User: The target is a bacterial DUF4254 domain-containing protein, possibly just one domain of it.

Target sequence: MPEGRREQRPDLYSGHDPATRQGMAFQRPFNVRQIAALQAELTVRWHGACPPAVEAAGDEFDGLVVQNHLYNFQLWHEEDVARRDDLGFERVYQAKRSIDRYNQRRNDMIEEMDKALVIALEPPESGCPRNSETPGMIIDRLSILALKEYHMAEETRRADVEAAHRESCAAKLERIVRQRDDLTESLATLLEDVIAGRRTFAVYYQFKMYNDPALNPQLYRRSKMARRSSRRKAARNG

Starting minibinder, 79 residues: MSKVERFYNEKFEKYISKENFEKVIELLEEKEIYFTNINFLVKDEDVYLFFLELEDGSDAIVGIYFDEEGKAVLESISQ

Modelled complex:
Amino acid sequence: MPEGRREQRPDLYSGHDPATRQGMAFQRPFNVRQIAALQAELTVRWHGACPPAVEAAGDEFDGLVVQNHLYNFQLWHEEDVARRDDLGFERVYQAKRSIDRYNQRRNDMIEEMDKALVIALEPPESGCPRNSETPGMIIDRLSILALKEYHMAEETRRADVEAAHRESCAAKLERIVRQRDDLTESLATLLEDVIAGRRTFAVYYQFKMYNDPALNPQLYRRSKMARRSSRRKAARNG
Amino acid sequence: MSKVERFYNEKFEKYISKENFEKVIELLEEKEIYFTNINFLVKDEDVYLFFLELEDGSDAIVGIYFDEEGKAVLESISQ
């Protein structure tokens, strides 16, 4: 039998090989480089037109990635509106209500991505360290970084500002690009480690009190306010 | 073996006909876009997004739609 060595691509494919015992029979629907590229592409496309309704996803996992990114896209633009002081109270109020709805849906997609990965990868229940962030949470952070990259790139091209501003934005853009690349690599390494049994993760869960009419209105109001505050910090930090 | 025979599989059948996929392959060859692997990502309205592993080791996403005559049109390419 000839030596059938084929160099595995160890980077964004997470090292997963359909023929490998740990991932044997596992199809590669979870290509990390595909995820980051898809998020960047959709960011550009949706700024060229209103974000469309997602009609059909290819692979079911890619569909979850698209929906998570859609809600982050919508959050990005509604958070910008909510910070404006030149649009009047009614428009800002409507934006804040939309932000609450989009955050709930965004978090639902994180949970769904994690559930899909648990089914596909069968992470160890014990016997190895548990990663504090789940793959779905990391994909959500990649989605936010794709938006930050796009908008910072726009800032580097603005002609109506001083050159010093554009230079500052160029430095920030370089940092964002590195952060996105590093996080993509971290996701790939996490998935490789999960497949190999060296790490595990638990499904991300969001408590869904918002739509249950039997729940305490004050707890619902507090949870809504806490979630909104968290969203502003995450958008600023991501 | 043709590229259609190599790459068209059961996953593609859910989203694109074999005839239309053949048009995609022909378009990419006409545009001198040479790849070692192609995967369907999503359909965004009427645009099909494919992920390509290019022969130079880089990756790309191509957006392709079919015009009123059924001809494949390259709408976008990004790397």
């Amino acid at each position: 039998m000839p030596e059938g060595r084929r160099e595995q691509r160890p980077d964004l494919y997470s090292g997963h090989d359909p023929a490998t015992r740990q991932g044997m029979a596992f199809q590669r629907p979870f290509n990390v480089r595909q995820i980051a590229a898809l998020q960047a592409e959709l960011t550009v496309r949706w700024h060229g037109a209103c974000p469309p309704a997602v009609e059909a996803a290819g692979d079911e996992f890619d569909g979850l990635v698209v929906q998570n990114h859609l809600y982050n896209f919508q959050l990005w633009h509604e958070e910008d509106v909510a910070r404006r002081d030149d649009l009047g109270f009614e428009r800002v109020y409507q934006a804040k209500r939309s932000i609450d709805r989009y955050n709930q849906r965004r978090n639902d997609m994180i949970e769904e991505m994690d559930k899909a990965l648990v089914i596909a990868l069968e992470p160890p229940e014990s016997g190895c360290p548990r990663n504090s962030e789940t793959p779905g949470m990391i994909i959500d952070r990649l989605s936010i970084l794709a938006l930050k990259e796009y908008h910072m790139a726009e800032e580097t091209r603005r002609a109506d500002v001083e050159a010093a501003h554009r230079e500052s934005c160029a430095a920030k853009l370089e940092r964002i690009v590195r952060q996105r690349d590093d996080l993509t690599e971290s996701l790939a390494t996490l998935l490789e480690d999960v497949i190999a049994g060296r790490r595990t993760f638990a499904v991300y869960y969001q408590f869904k009190m918002y739509n249950d009419p039997a729940l305490n209105p004050q707890l619902y109001r507090r949870s809504k306010m806490a979630r909104r505050s968290s969203r502003r910090k995450a958008a600023r930090n991501g | 073996m043709s590229k259609v025979e190599r790459f068209y599989n059961e996953k593609f059948e859910k989203y694109i006909s074999k005839e239309n996929f053949e048009k995609v392959i022909e378009l990419l060859e006409e545009k001198e876009i040479y790849f070692t692997n192609i995967n369907f990502l999503v359909k965004d309205e009427d645009v099909y997004l494919f992920f390509l592993e290019l022969e130079d080791g880089s990756d790309a996403i191509v957006g392709i739609y079919f015009d009123e005559e059924g001809k494949a049109v390259l709408e976008s390419i990004s790397q």

Where does the binder sit?

Advisor: Its strands lie against a helical stretch of the target, from Arg33 to Arg45, and a neighboring loop and strand segment, from Pro52 to Asp59. All structures and binding effects here are computed predictions, with no experimental measurements behind them.

User: What happens with Phe51→Gln and Glu53→Ile together in the binder?

Advisor: The pair is predicted to weaken binding greatly. In the starting design, Phe51 on the second strand rests against target Arg33, Gln34 and Ala37, while Glu53 only grazes Arg33. Afterward the binder cannot be placed reliably. Losing the broad aromatic face is a plausible cause, but the two effects cannot be separated. The start remains the current lead.

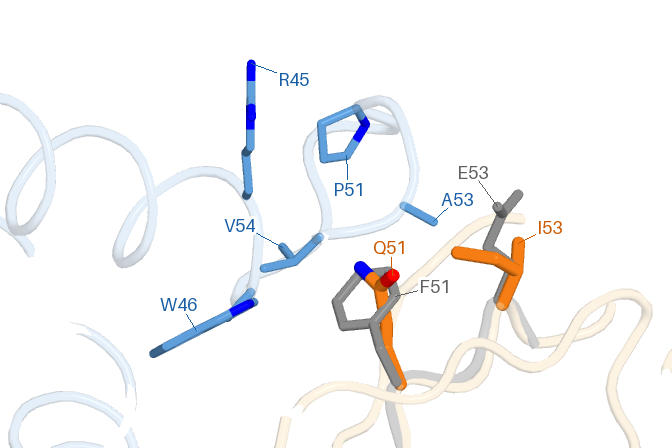
Phe51→Gln and Glu53→Ile with the old binder overlaid on the new pose, showing old side chains in gray, new ones in orange, and target Arg45, Trp46, Pro51, Ala53 and Val54 in blue. Throughout, dashed lines are the polar contacts of just the one model drawn; the text counts only contacts that most of the models share.

User: How about Val42→Asn with Glu45→Val?

Advisor: This design is predicted to weaken binding, so it is set aside. Binder Val42, on the first strand, touches target Ala57 and Asp62, and binder Glu45, in a loop, lies against target Pro52. The new arrangement is uncertain. Burying a polar amide in place of valine may be costly, though either change could be responsible.

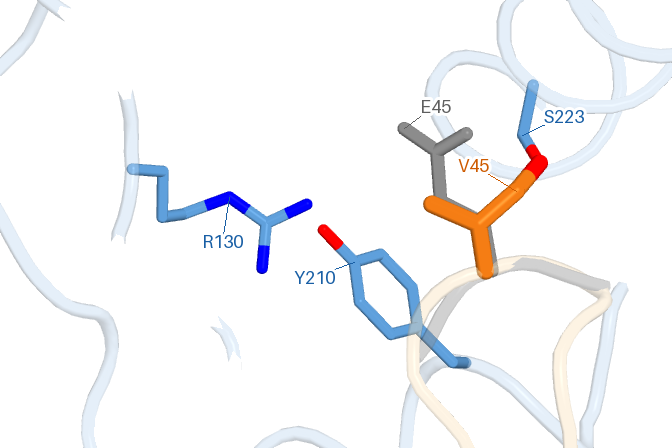
Glu45→Val with target Arg130, Tyr210 and Ser223, the old binder overlaid on the new pose.

User: What does Gly57→Gln do?

Advisor: It is predicted to leave binding about the same. Binder position 57, on the third strand, makes no lasting contact with the target as either residue. The current lead stays.

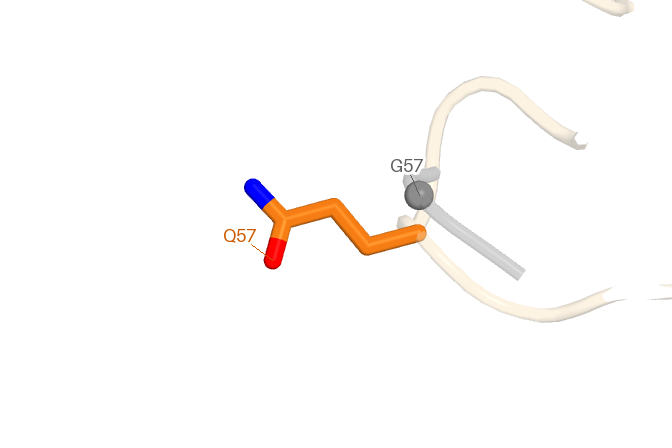
Gly57→Gln, with no target residue near enough to draw.

User: And Gly57→Trp?

Advisor: Tryptophan is predicted to weaken binding and is not kept. Glycine has no stable target contact to lose, yet the binder's placement becomes doubtful, so the contacts offer no explanation. Since glutamine is tolerated, the bulky ring may be the problem.

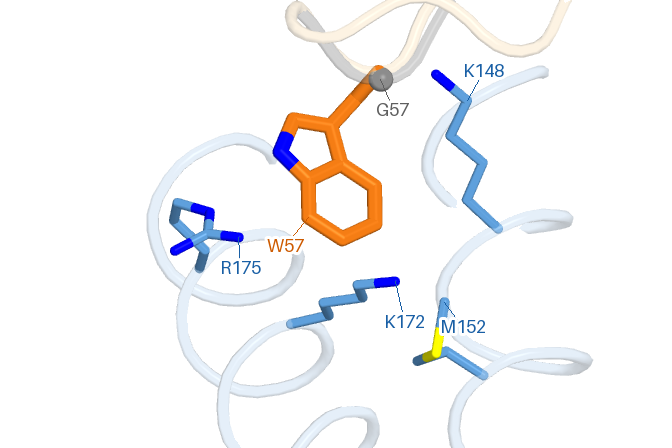
Gly57→Trp with target Lys148, Met152, Lys172 and Arg175, the old binder overlaid on the new pose.

User: What about Phe40→Thr?

Advisor: That change is predicted to weaken binding sharply. Binder Phe40, on the first strand, only brushes target Asp62, but with threonine no dependable docking emerges. So slight a contact hardly explains the loss. The ring may instead support the binder's own fold.

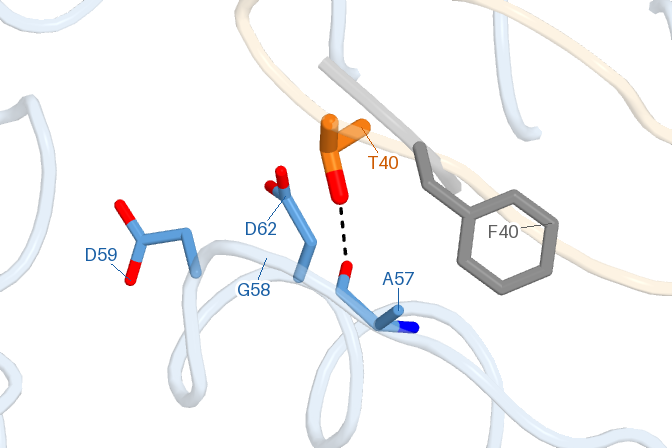
Phe40→Thr with target Ala57, Gly58, Asp59 and Asp62, the old binder overlaid on the new pose.

User: And Phe40→Gly?

Advisor: Glycine too is predicted to weaken binding greatly, again leaving the placement unresolved. Threonine generally suits strands and glycine does not, yet both fare badly, which suggests that the large hydrophobic side chain is what matters. The current lead keeps Phe40.

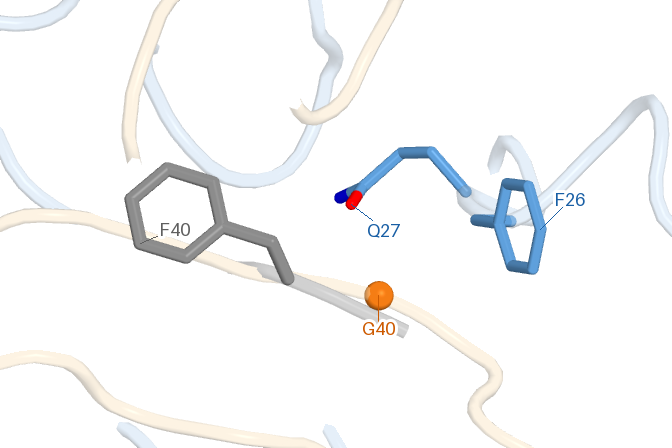
Phe40→Gly with target Phe26 and Gln27, the old binder overlaid on the new pose.

User: What comes of Asp46→Gly plus Phe51→Tyr?

Advisor: Together they are predicted to strengthen binding, and this design becomes the current lead. Binder Asp46, in a loop, has no persistent target contact, whereas Gly46 hydrogen-bonds through its backbone to target Glu55. Tyr51 keeps the ring's contacts with target Arg33, Gln34 and Ala37.

Binder Lys43 also gains packing and a backbone-to-backbone hydrogen bond with target Glu55, while binder Tyr15 gains contact with target Ala56 and loses its hydrogen bond to the Gly58 backbone. Glycine's flexibility, or removing a negative charge near Glu55, may let the loop settle against the target's strand, but neither change can be credited alone.

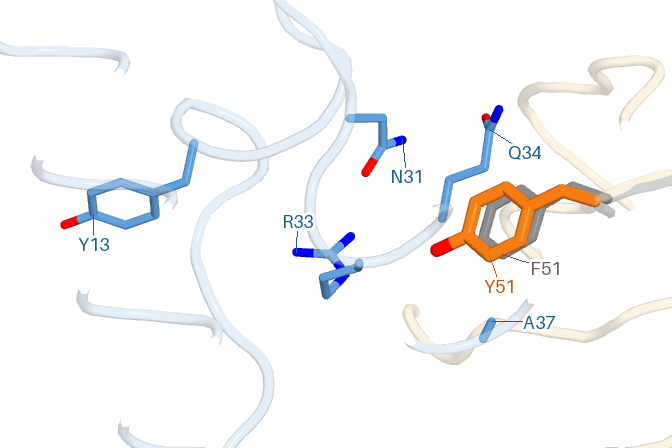
Phe51→Tyr with target Tyr13, Asn31, Arg33, Gln34 and Ala37.

User: From there, what does Asp44→Leu do?

Advisor: Leucine is predicted to strengthen binding and joins the current lead. Binder Asp44, on the first strand, forms a salt bridge with target Arg45. Leu44 gives that up and nestles against target Pro52 and Val54. Elsewhere, the backbone of binder Glu45 gains a hydrogen bond to target Glu55, binder Tyr51 and Glu53 reach target Asn31, and binder Val47 leaves Arg45. Covering a nonpolar patch probably repays more than a salt bridge that must compete with water.

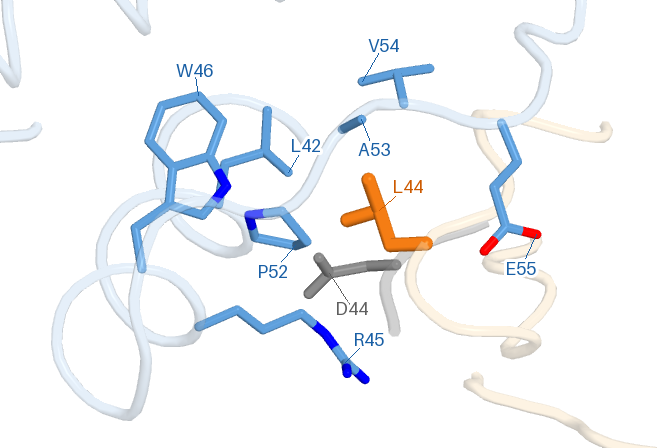
Asp44→Leu with target Leu42, Arg45, Trp46, Pro52, Ala53, Val54 and Glu55.

User: How does Leu49→Phe fare?

Advisor: It is predicted to weaken binding severely, so leucine stays. Binder Leu49, on the second strand, leans on target Arg45, and with phenylalanine the complex has no trustworthy arrangement. Both are hydrophobic, so the larger, rigid ring may simply not fit.

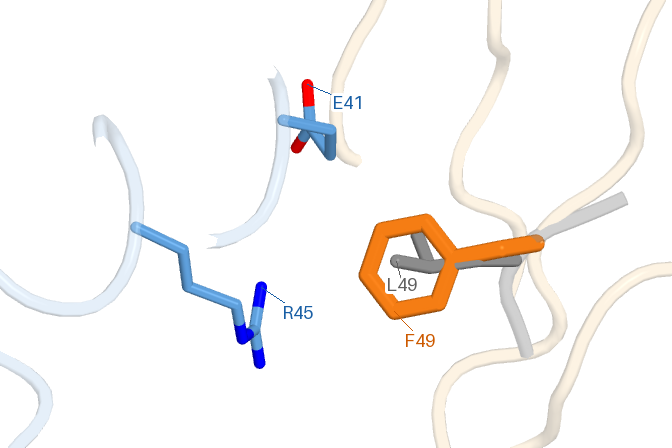
Leu49→Phe with target Glu41 and Arg45.

User: What about Tyr51→Ser?

Advisor: Serine is predicted to weaken binding greatly and is dropped. Binder Tyr51 spans target Asn31, Arg33, Gln34 and Ala37, while Ser51 reaches only Gln34, to which it hydrogen-bonds. Binder Asn39 and Leu41 lose their hold on Gln34, and binder Glu53 loses its hydrogen bond to Asn31. A small polar group apparently cannot replace the ring's coverage.

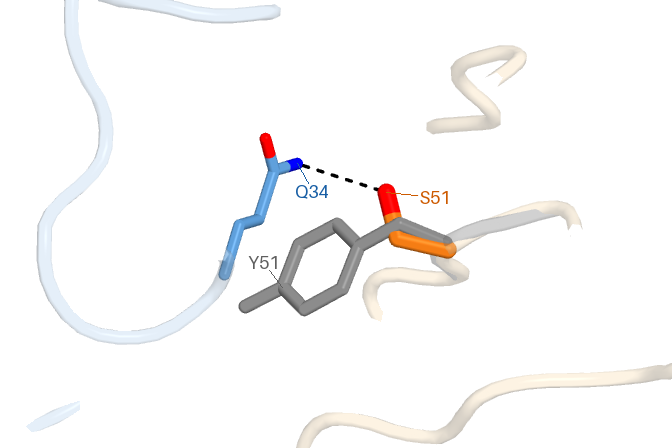
Tyr51→Ser with target Gln34, the old binder overlaid on the new pose.

User: What happens with Leu44→Arg?

Advisor: This design is predicted to weaken binding by a wide margin, leaving the current lead in place. Leucine's fit against target Pro52 and Val54 gives way to an uncertain placement. Arginine may be repelled by target Arg45, and leucine's advantage over both aspartate and arginine suggests a preference for a nonpolar side chain.

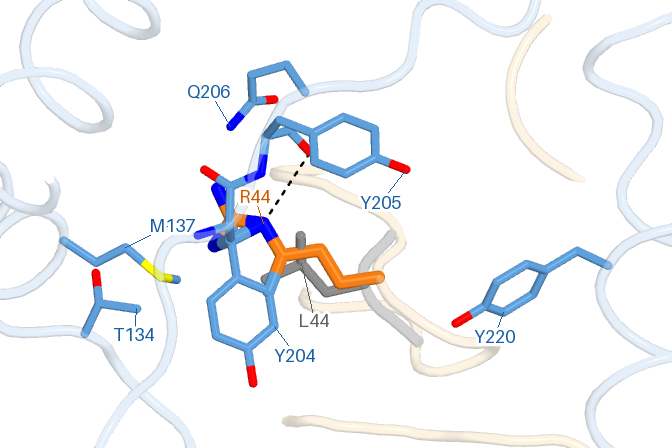
Leu44→Arg with target Thr134, Met137, Tyr204, Tyr205, Gln206 and Tyr220, the old binder overlaid on the new pose.

User: And Ser17→Gly?

Advisor: The change is predicted to strengthen binding, so the current lead takes it on. This binder loop position has no sustained target contact before or after, and the only difference elsewhere is that binder Tyr51 loses touch with target Asn31. The contacts do not explain the gain, though glycine might ease the loop's turn.

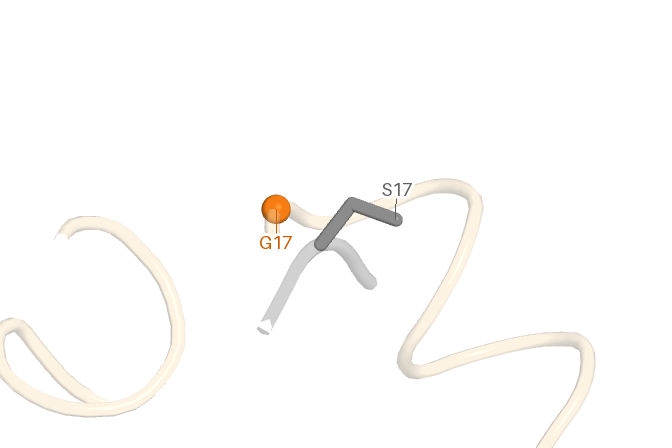
Ser17→Gly, with no target residue near enough to draw.

User: What does Tyr51→Asn do?

Advisor: Asparagine is predicted to weaken binding sharply, and tyrosine stays. Asn51 touches and hydrogen-bonds to target Gln34 but gives up Arg33 and Ala37. Binder Phe40 also loses contact with target Ala57. As with serine, the likely cost is the missing aromatic surface.

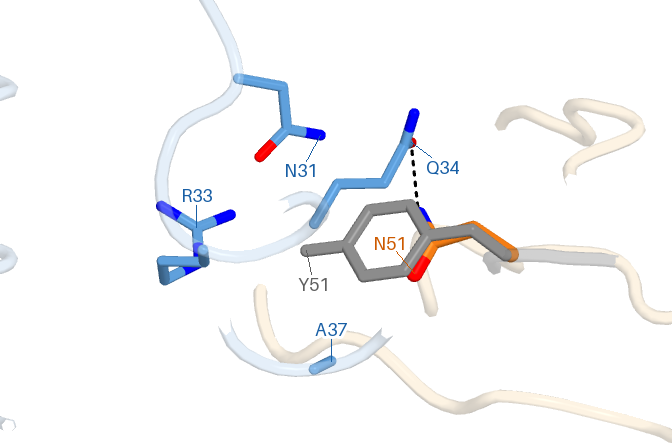
Tyr51→Asn with target Asn31, Arg33, Gln34 and Ala37.

User: How about Asn37→Gln with Ser58→Glu?

Advisor: Predicted binding is essentially unchanged, and neither is carried forward. Binder position 37, on the first strand, has no regular target partner either way. Nor does Ser58 on the third strand, and Glu58 only skims target Arg33, perhaps too lightly for the opposite charges to help. Binder Leu44 regains target Val54, a contact that comes and goes between designs.

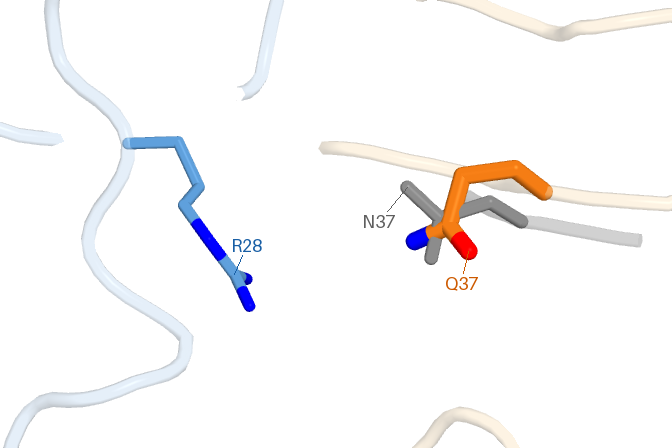
Asn37→Gln with target Arg28.

User: What comes of Leu41→Tyr plus Ser76→Thr?

Advisor: The combination is predicted to weaken binding greatly and is not adopted. On the binder's first strand, Tyr41 retains leucine's contacts with target Gln34 and Leu38 and its backbone hydrogen bond with Gly58, and it also reaches Asp62. On the fourth strand, Thr76 hydrogen-bonds to target Arg45 just as serine does. Binder Leu44 shifts from target Arg45 to Val54. These modest differences do not account for so large a loss, and neither change can be singled out.

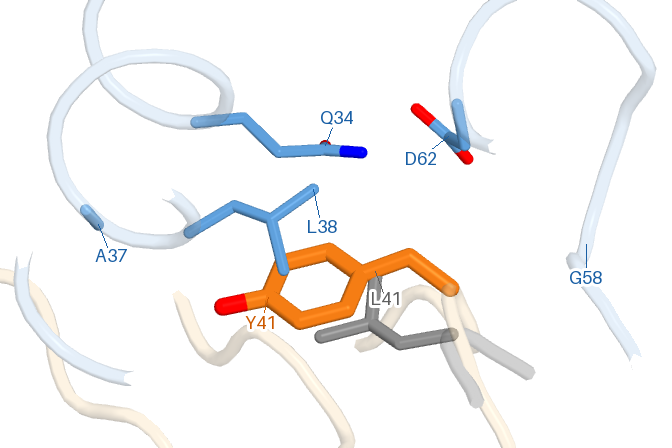
Leu41→Tyr with target Gln34, Ala37, Leu38, Gly58 and Asp62.

User: Which design ranks highest overall?

Advisor: The one carrying Ser17→Gly, Asp44→Leu, Asp46→Gly and Phe51→Tyr. Together these are predicted to strengthen binding greatly over the start, with a confidently modelled interface.

Its sequence: MSKVERFYNEKFEKYIGKENFEKVIELLEEKEIYFTNINFLVKLEGVYLFYLELEDGSDAIVGIYFDEEGKAVLESISQ

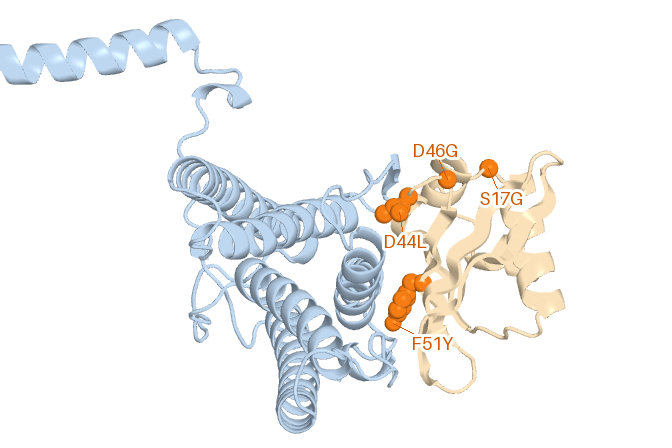
The whole final complex, with the target pale blue, the binder pale orange and the side chains that differ from the start as orange spheres.

User: So what does this target want from a binder?

Advisor: The predictions favor an aromatic ring at binder position 51, covering target Arg33, Gln34 and Ala37, and leucines at 44 and 49, by target Pro52 and Arg45. They favor keeping the first strand's hydrophobic run of Phe40, Leu41 and Val42. In the best design, the binder's backbone hydrogen-bonds to target Glu55, Ala56 and Gly58, and glycines occupy binder loop positions 17 and 46, the latter assessed only alongside Tyr51.

Polar pairs complete the modelled interface, though their individual worth is untested. Binder Lys11, Lys43, Asp59 and Glu75 form salt bridges with target Asp59, Glu55, Arg33 and Arg45, respectively.

The predictions disfavor small polar residues at binder position 51, either charge at 44, threonine or glycine at 40, phenylalanine at 49 and tryptophan at 57.